# A nanobody against a DUF1659 protein

The target is a DUF1659 domain-containing protein from Lentilactobacillus, possibly a single domain of a longer chain. Its binding site combines a helical stretch rich in nonpolar side chains with strands and loops bearing aromatic, histidine and acidic residues.

Target sequence: MSNRAWMKSNVTYTFVGEGHEKGVKHSFAHIAQNVSADQIVDFAGVLKELTGDRVIDATIATTDHVGVE

Starting nanobody: QVQLVESGGGLVQAGDSLRVSCAGSGFTSVPEIMGWFRQAPGKEREFVASIFDDGSTRYADSVRGRFTISRDNAESMMYLQMNSLKPEDTAVYYCAAIAQVYDESGDPYYGLYWGQGTQVTVSS

Residues are numbered sequentially along each chain, without an antibody numbering scheme. All structures and binding changes here come from computation, and none is a laboratory measurement. Each round mutates the incumbent, the best design so far, and is judged against it.

## Round 1: Position 96

Mutating alanine 96 to methionine, at the base of CDR3, lowers predicted affinity. The alanine only grazes the target's Leu50, whereas methionine rests against it. However, the pose shifts, and although some new contacts form, the binder's Glu32 leaves the target's Phe28 while its Ile33 and Phe47 leave Thr51. The added bulk probably displaces more than it contributes.

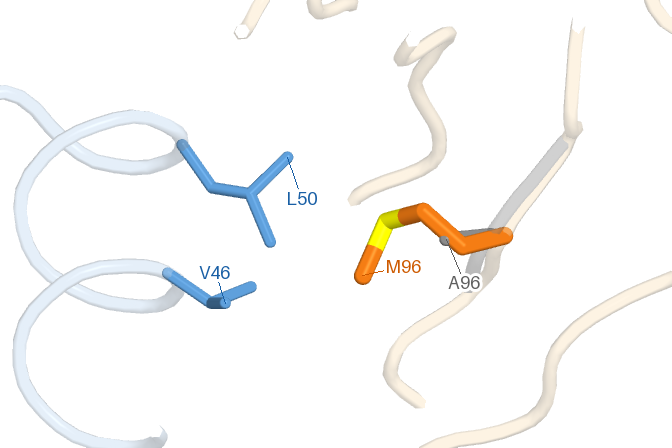
Alanine 96 to methionine near the target's Val46 and Leu50, with the old binder laid onto the new pose (old side chain gray, new one orange, target residues blue). Dashes in these pictures mark polar contacts in a single prediction; a bond that most other predictions lack is treated as absent in the text.

## Round 2: Positions 52 and 112

Introducing phenylalanine 52 to tryptophan and leucine 112 to tyrosine is predicted to weaken binding. In CDR2, tryptophan keeps the target's Phe15, His26 and Thr51 as partners. In CDR3, tyrosine still covers the target's Val46 and Leu50 and adds a hydrogen bond to Glu49, which also gains a salt bridge from the binder's Arg45. These contacts do not explain the decline.

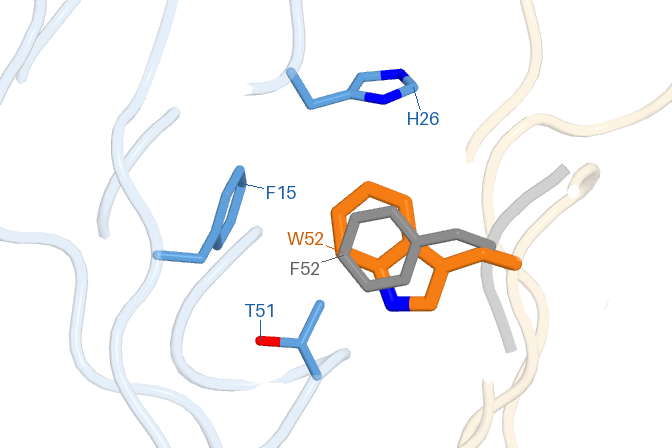
Phenylalanine 52 to tryptophan beside the target's Phe15, His26 and Thr51.

## Round 3: Positions 50 and 53

Relative to the incumbent, serine 50 to aspartate with aspartate 53 to phenylalanine seems to strongly disfavor the modeled complex. No reliable pose emerges. Of these CDR2 residues, Ser50 had hydrogen-bonded to the backbone of the target's Thr51, while the binder's Asp53 lay at the fringe, near the target's His26. Burying a carboxylate against backbone could be costly, but either mutation may be responsible.

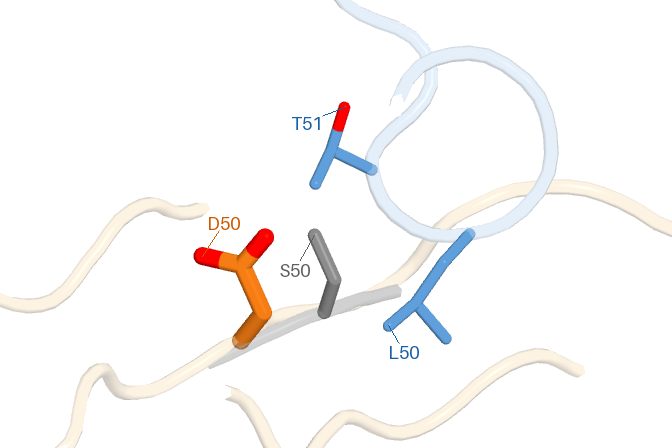
Serine 50 to aspartate with the target's Leu50 and Thr51.

## Round 4: Positions 58 and 110

Modeled here are arginine 58 to lysine and tyrosine 110 to phenylalanine, which appear to impair binding. Arg58, in CDR2, hydrogen-bonds to the target's His20 and forms a salt bridge with its Asp53. Lysine keeps the charge but makes neither interaction. In CDR3, phenylalanine retains contact with the target's Phe28 and Phe43 but lacks the hydroxyl that bonded to the Ala29 backbone. Either loss could matter.

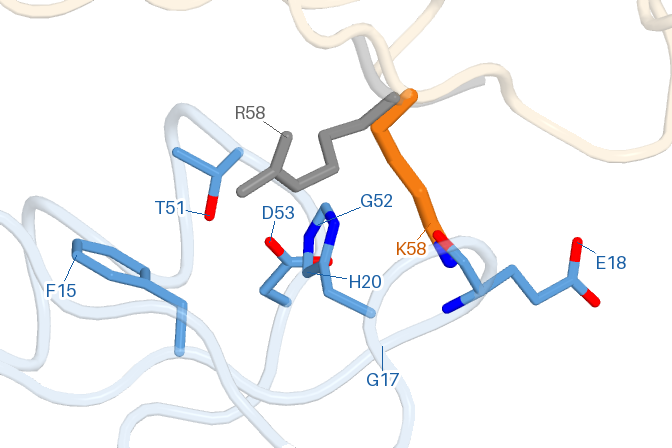
Arginine 58 to lysine among the target's Glu18, His20, Thr51 and Asp53.

## Round 5: Position 100

With glutamine 100 to leucine, predicted affinity improves over the incumbent. This CDR3 residue gives up a hydrogen bond to the target's Ala29 backbone but stays against His30, suggesting that a nonpolar surface suits that ring better. Elsewhere, the target's Glu18 loses both a repulsion from framework Asp61 and a salt bridge with framework Arg64. Leu100 is carried forward.

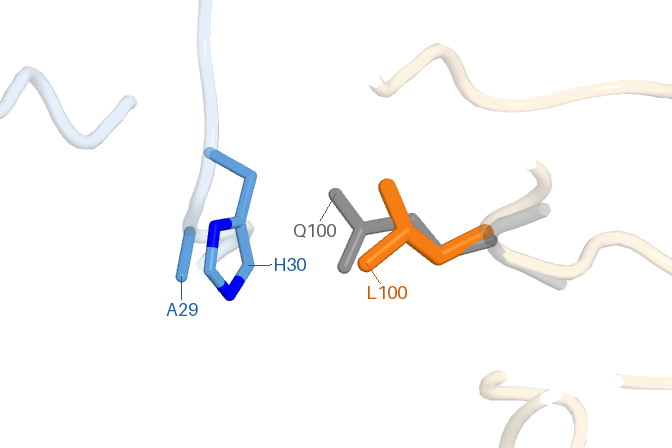
Glutamine 100 to leucine beside the target's Ala29 and His30.

## Round 6: Position 108

Introducing proline 108 to leucine lowers the binder's expected affinity. Both residues lie against the target's His30, so contacts offer no explanation. Proline's rigid ring may help hold CDR3 in shape.

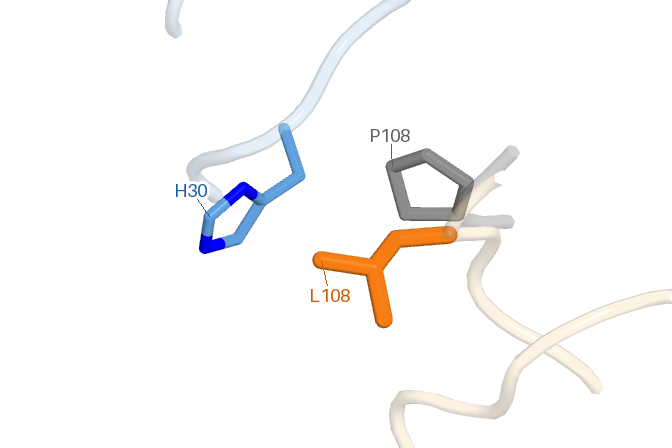
Proline 108 to leucine next to the target's His30.

## Round 7: Position 58

Compared with the incumbent, arginine 58 to histidine is predicted to disfavor the complex sharply. Histidine hydrogen-bonds to the target's His20 and Asp53, but the salt bridge disappears. The binder's Ile33 also loses the target's Leu50 and Thr51. Since lysine did not reproduce the bridge either, arginine's reach and broad charged tip probably matter together.

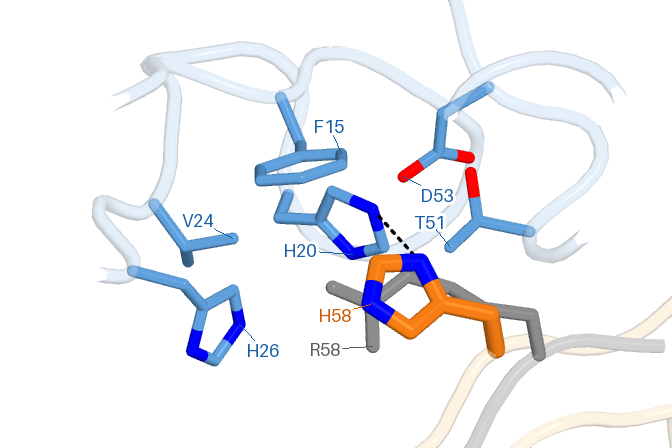
Arginine 58 to histidine near the target's His20, Thr51 and Asp53.

## Round 8: Positions 52 and 112

This model carries phenylalanine 52 to leucine and leucine 112 to glycine, and binding appears severely impaired. Leucine at 52 loses the target's Phe15 and only skims His26 and Thr51, while glycine abandons the target's Val46 and Leu50. Stripping cover from two separate patches plausibly explains the drop, though their shares are unknown.

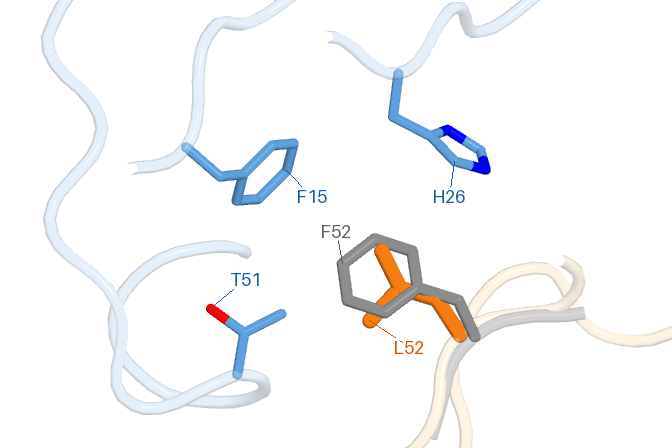
Phenylalanine 52 to leucine with the target's Phe15, His26 and Thr51.

## Round 9: Positions 96 and 110

For alanine 96 to tryptophan with tyrosine 110 to threonine, computed affinity falls far below the incumbent's. Tryptophan reaches the target's Leu50, but the binder's Ile33 loses that contact. Threonine holds none of tyrosine's partners, the target's Phe28, Phe43 and Ala29. Crowding at 96 and a vacancy at 110 may both contribute.

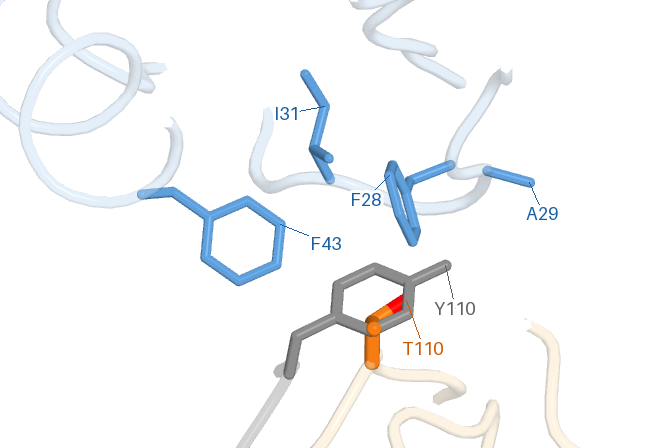
Tyrosine 110 to threonine near the target's Phe28, Ala29, Ile31 and Phe43.

## Round 10: Positions 58 and 110

Introducing arginine 58 to asparagine and tyrosine 110 to tryptophan reduces predicted affinity. Asparagine hydrogen-bonds to the target's Asp53 and to the backbone of Thr51 and Gly52, but gives up His20 and the salt bridge. Tryptophan preserves tyrosine's contacts, including the bond to the target's Ala29. Position 58 is thus the likelier source of the loss.

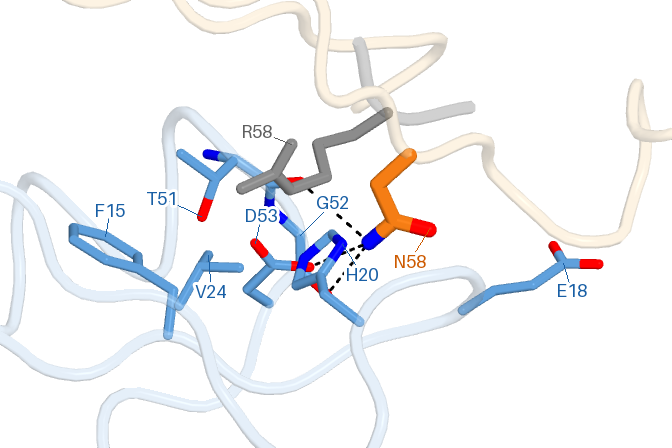
Arginine 58 to asparagine near the target's His20, Thr51, Gly52 and Asp53.

## Round 11: Positions 110 and 112

Relative to the incumbent, tyrosine 110 to phenylalanine with leucine 112 to glutamine seems to leave the modeled complex about as favorable. Phenylalanine loses the bond to the target's Ala29 but adds Ile31 to its contacts with Phe28 and Phe43. Glutamine still lies across the target's Val46 and Leu50. The Ala29 bond looks dispensable in this setting, and the incumbent stays.

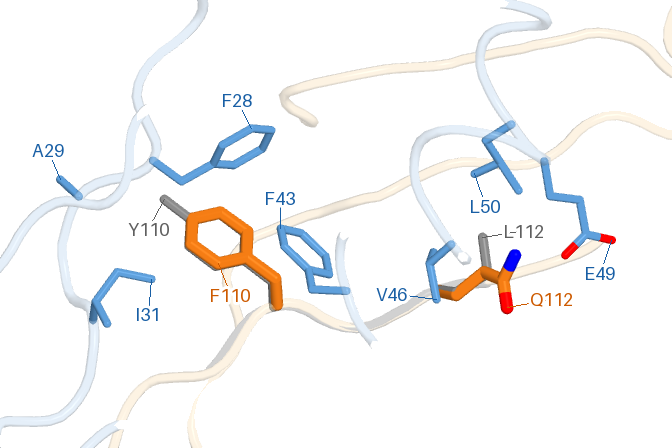
Tyrosine 110 to phenylalanine and leucine 112 to glutamine with the target's Phe28, Ile31, Phe43, Val46 and Leu50.

## Round 12: Positions 32 and 110

Modeled next are glutamate 32 to lysine and tyrosine 110 to tryptophan, which appear to enhance binding. In CDR1, lysine trades glutamate's hydrogen bond to the target's His26 for one to the Ser27 backbone, while staying against Phe28. Tryptophan offers a broader ring to the target's Phe28 and Phe43 and keeps the Ala29 bond. Neither is tested alone, so the credit goes to the pair, and both are carried forward.

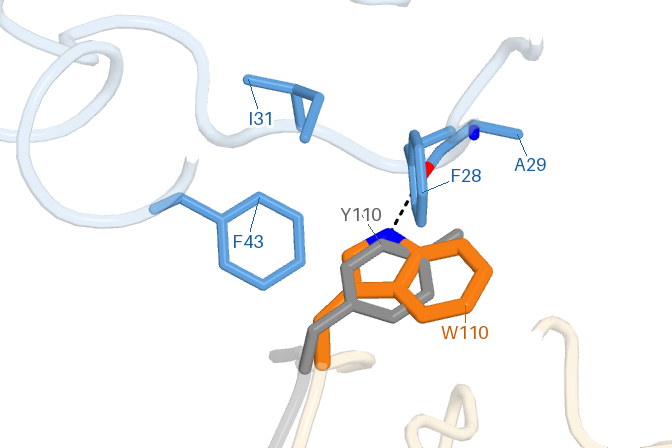
Tyrosine 110 to tryptophan beside the target's Phe28, Ala29, Ile31 and Phe43.

## Round 13: Positions 50 and 97

With serine 50 to histidine and alanine 97 to aspartate, predicted affinity is greatly diminished. Histidine keeps the bond to the target's Thr51 backbone, but the binder's nearby Arg58 loses its hydrogen bond to His20. Aspartate, at the base of CDR3, remains at the margin of the target's Leu50. Crowding at 50 and charge in nonpolar surroundings at 97 are both possible causes.

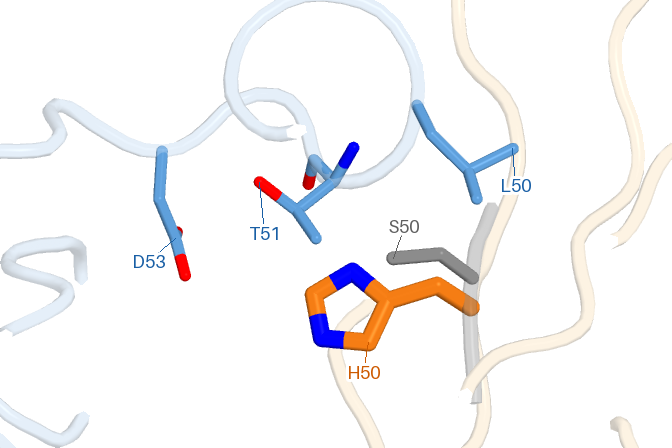
Serine 50 to histidine near the target's Leu50, Thr51 and Asp53.

## Round 14: Positions 33 and 56

Introducing isoleucine 33 to leucine and serine 56 to arginine lowers expected affinity steeply. In CDR1, leucine keeps the target's Leu50 and Thr51 as partners. In CDR2, serine had only brushed the target's His26, and arginine lies against Val24 instead. The binder's Arg58 again loses its bond to His20, perhaps disturbed by a second long cation close by.

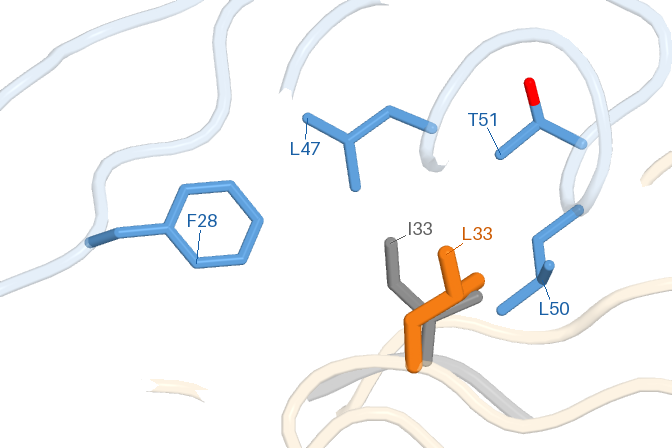
Isoleucine 33 to leucine with the target's Phe28, Leu47, Leu50 and Thr51.

## Round 15: Positions 33 and 56

Against the incumbent, isoleucine 33 to leucine with serine 56 to aspartate is predicted to favor complex formation. Leucine again meets the target's Leu50 and Thr51, while aspartate contacts and hydrogen-bonds to His26. The binder's Ser50 moves its backbone bond from the target's Thr51 to Leu50.

Only position 56 differs from round 14, so the model clearly prefers aspartate to arginine there, probably because a short acceptor suits the histidine. Leucine's own contribution remains unknown. Both mutations are carried forward.

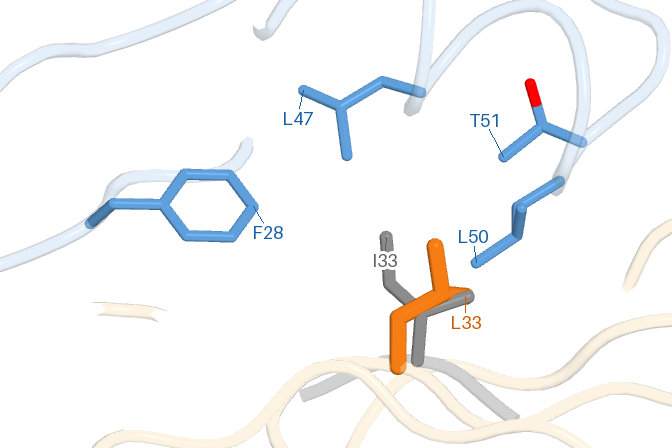
Isoleucine 33 to leucine amid the target's Phe28, Leu47, Leu50 and Thr51.

## Round 16: Positions 50 and 58

Here the model contains serine 50 to tyrosine and arginine 58 to phenylalanine, and binding appears heavily impaired. Tyrosine gives up the bond to the target's Leu50 backbone and hydrogen-bonds to His20 and Asp53, formerly arginine's partners. Phenylalanine lies against the target's Glu18, and the binder's Phe47 loses Leu50 and Gly52. Neutral hydrogen bonds again seem a poor substitute for the salt bridge.

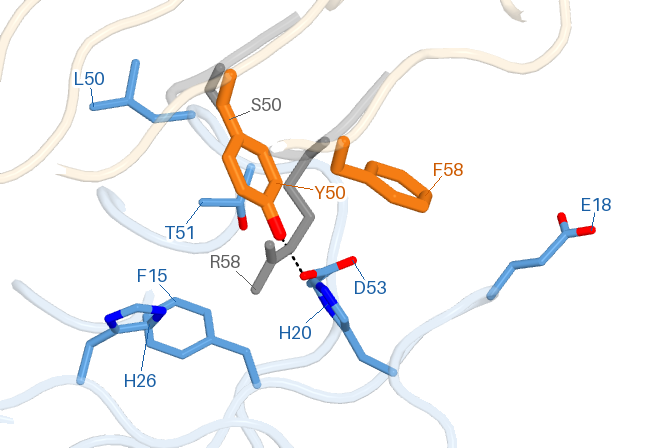
Arginine 58 to phenylalanine and serine 50 to tyrosine near the target's Glu18, His20, Thr51 and Asp53.

## Round 17: Positions 50 and 110

For serine 50 to glutamine with tryptophan 110 to isoleucine, predicted affinity drops far below the incumbent's. The complex cannot be modeled reliably, so the new contacts are unknown. The pair replaces a small partner for the target's Leu50 backbone and removes the ring against its Phe28 and Phe43, and either could be damaging.

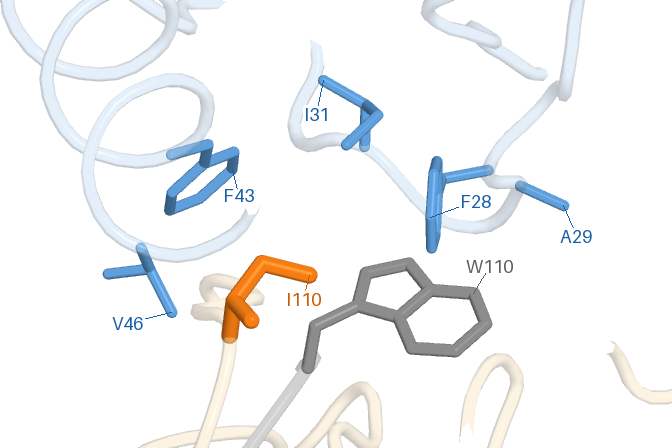
Tryptophan 110 to isoleucine with the target's Phe28, Ala29, Phe43 and Val46.

## Round 18: Positions 56 and 100

Introducing aspartate 56 to phenylalanine and leucine 100 to glutamine greatly lowers computed affinity. Phenylalanine forfeits the bond to the target's His26 and lies against His20 and Val24. Glutamine regains the target's Ala29 backbone but leaves His30, and the binder's Trp110 loses Phe43. Both positions give up residues from earlier gains, so both probably contribute.

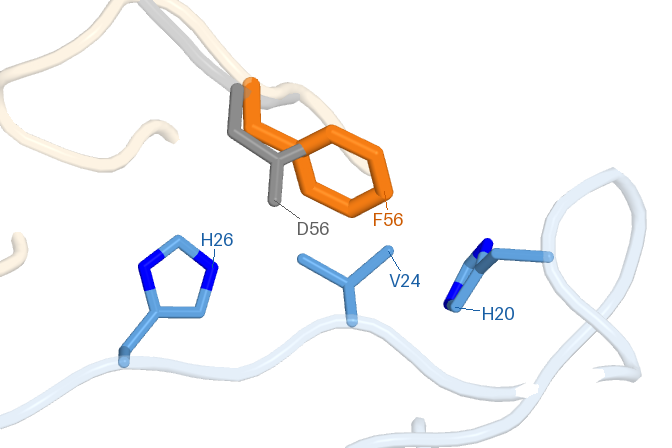
Aspartate 56 to phenylalanine near the target's His20, Val24 and His26.

## What this target wants from a binder

The best design is that of round 15, which carries Lys32, Leu33, Asp56, Leu100 and Trp110. Its interface is modeled with confidence, and it is predicted to bind far better than the starting nanobody.

Final sequence: QVQLVESGGGLVQAGDSLRVSCAGSGFTSVPKLMGWFRQAPGKEREFVASIFDDGDTRYADSVRGRFTISRDNAESMMYLQMNSLKPEDTAVYYCAAIALVYDESGDPYWGLYWGQGTQVTVSS

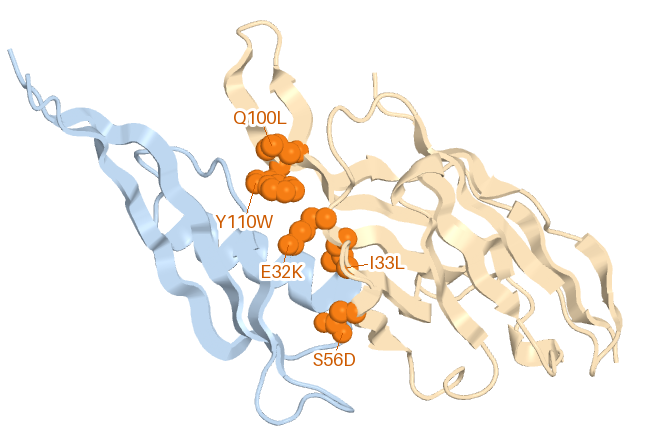
The final complex, with the target pale blue, the binder pale orange and side chains that differ from the start as orange spheres.

The predictions favor nonpolar cover for the target's helical patch around Leu50, supplied by the binder's Leu33, Phe37, Phe47, Ile98 and Leu112. They favor an aromatic ring at 110 against the target's Phe28 and Phe43, and phenylalanine at 52 against Phe15 and His26. The target's His30 is best met by leucine at 100 and proline at 108.

The favored polar contacts are specific: arginine at 58 for the target's His20 and Asp53, aspartate at 56 for His26, and a small serine at 50 for the backbone around Leu50 and Thr51. Lysine at 32, reaching the target's Ser27 backbone, is supported only together with Trp110.

The predictions argue against replacing Arg58, enlarging positions 50 or 96, putting bulky residues at 56, or removing the rings at 52 and 110, though much of this evidence comes from paired mutations. Extra hydrogen bonds are no guarantee of better predicted binding, especially when established contacts are lost in exchange.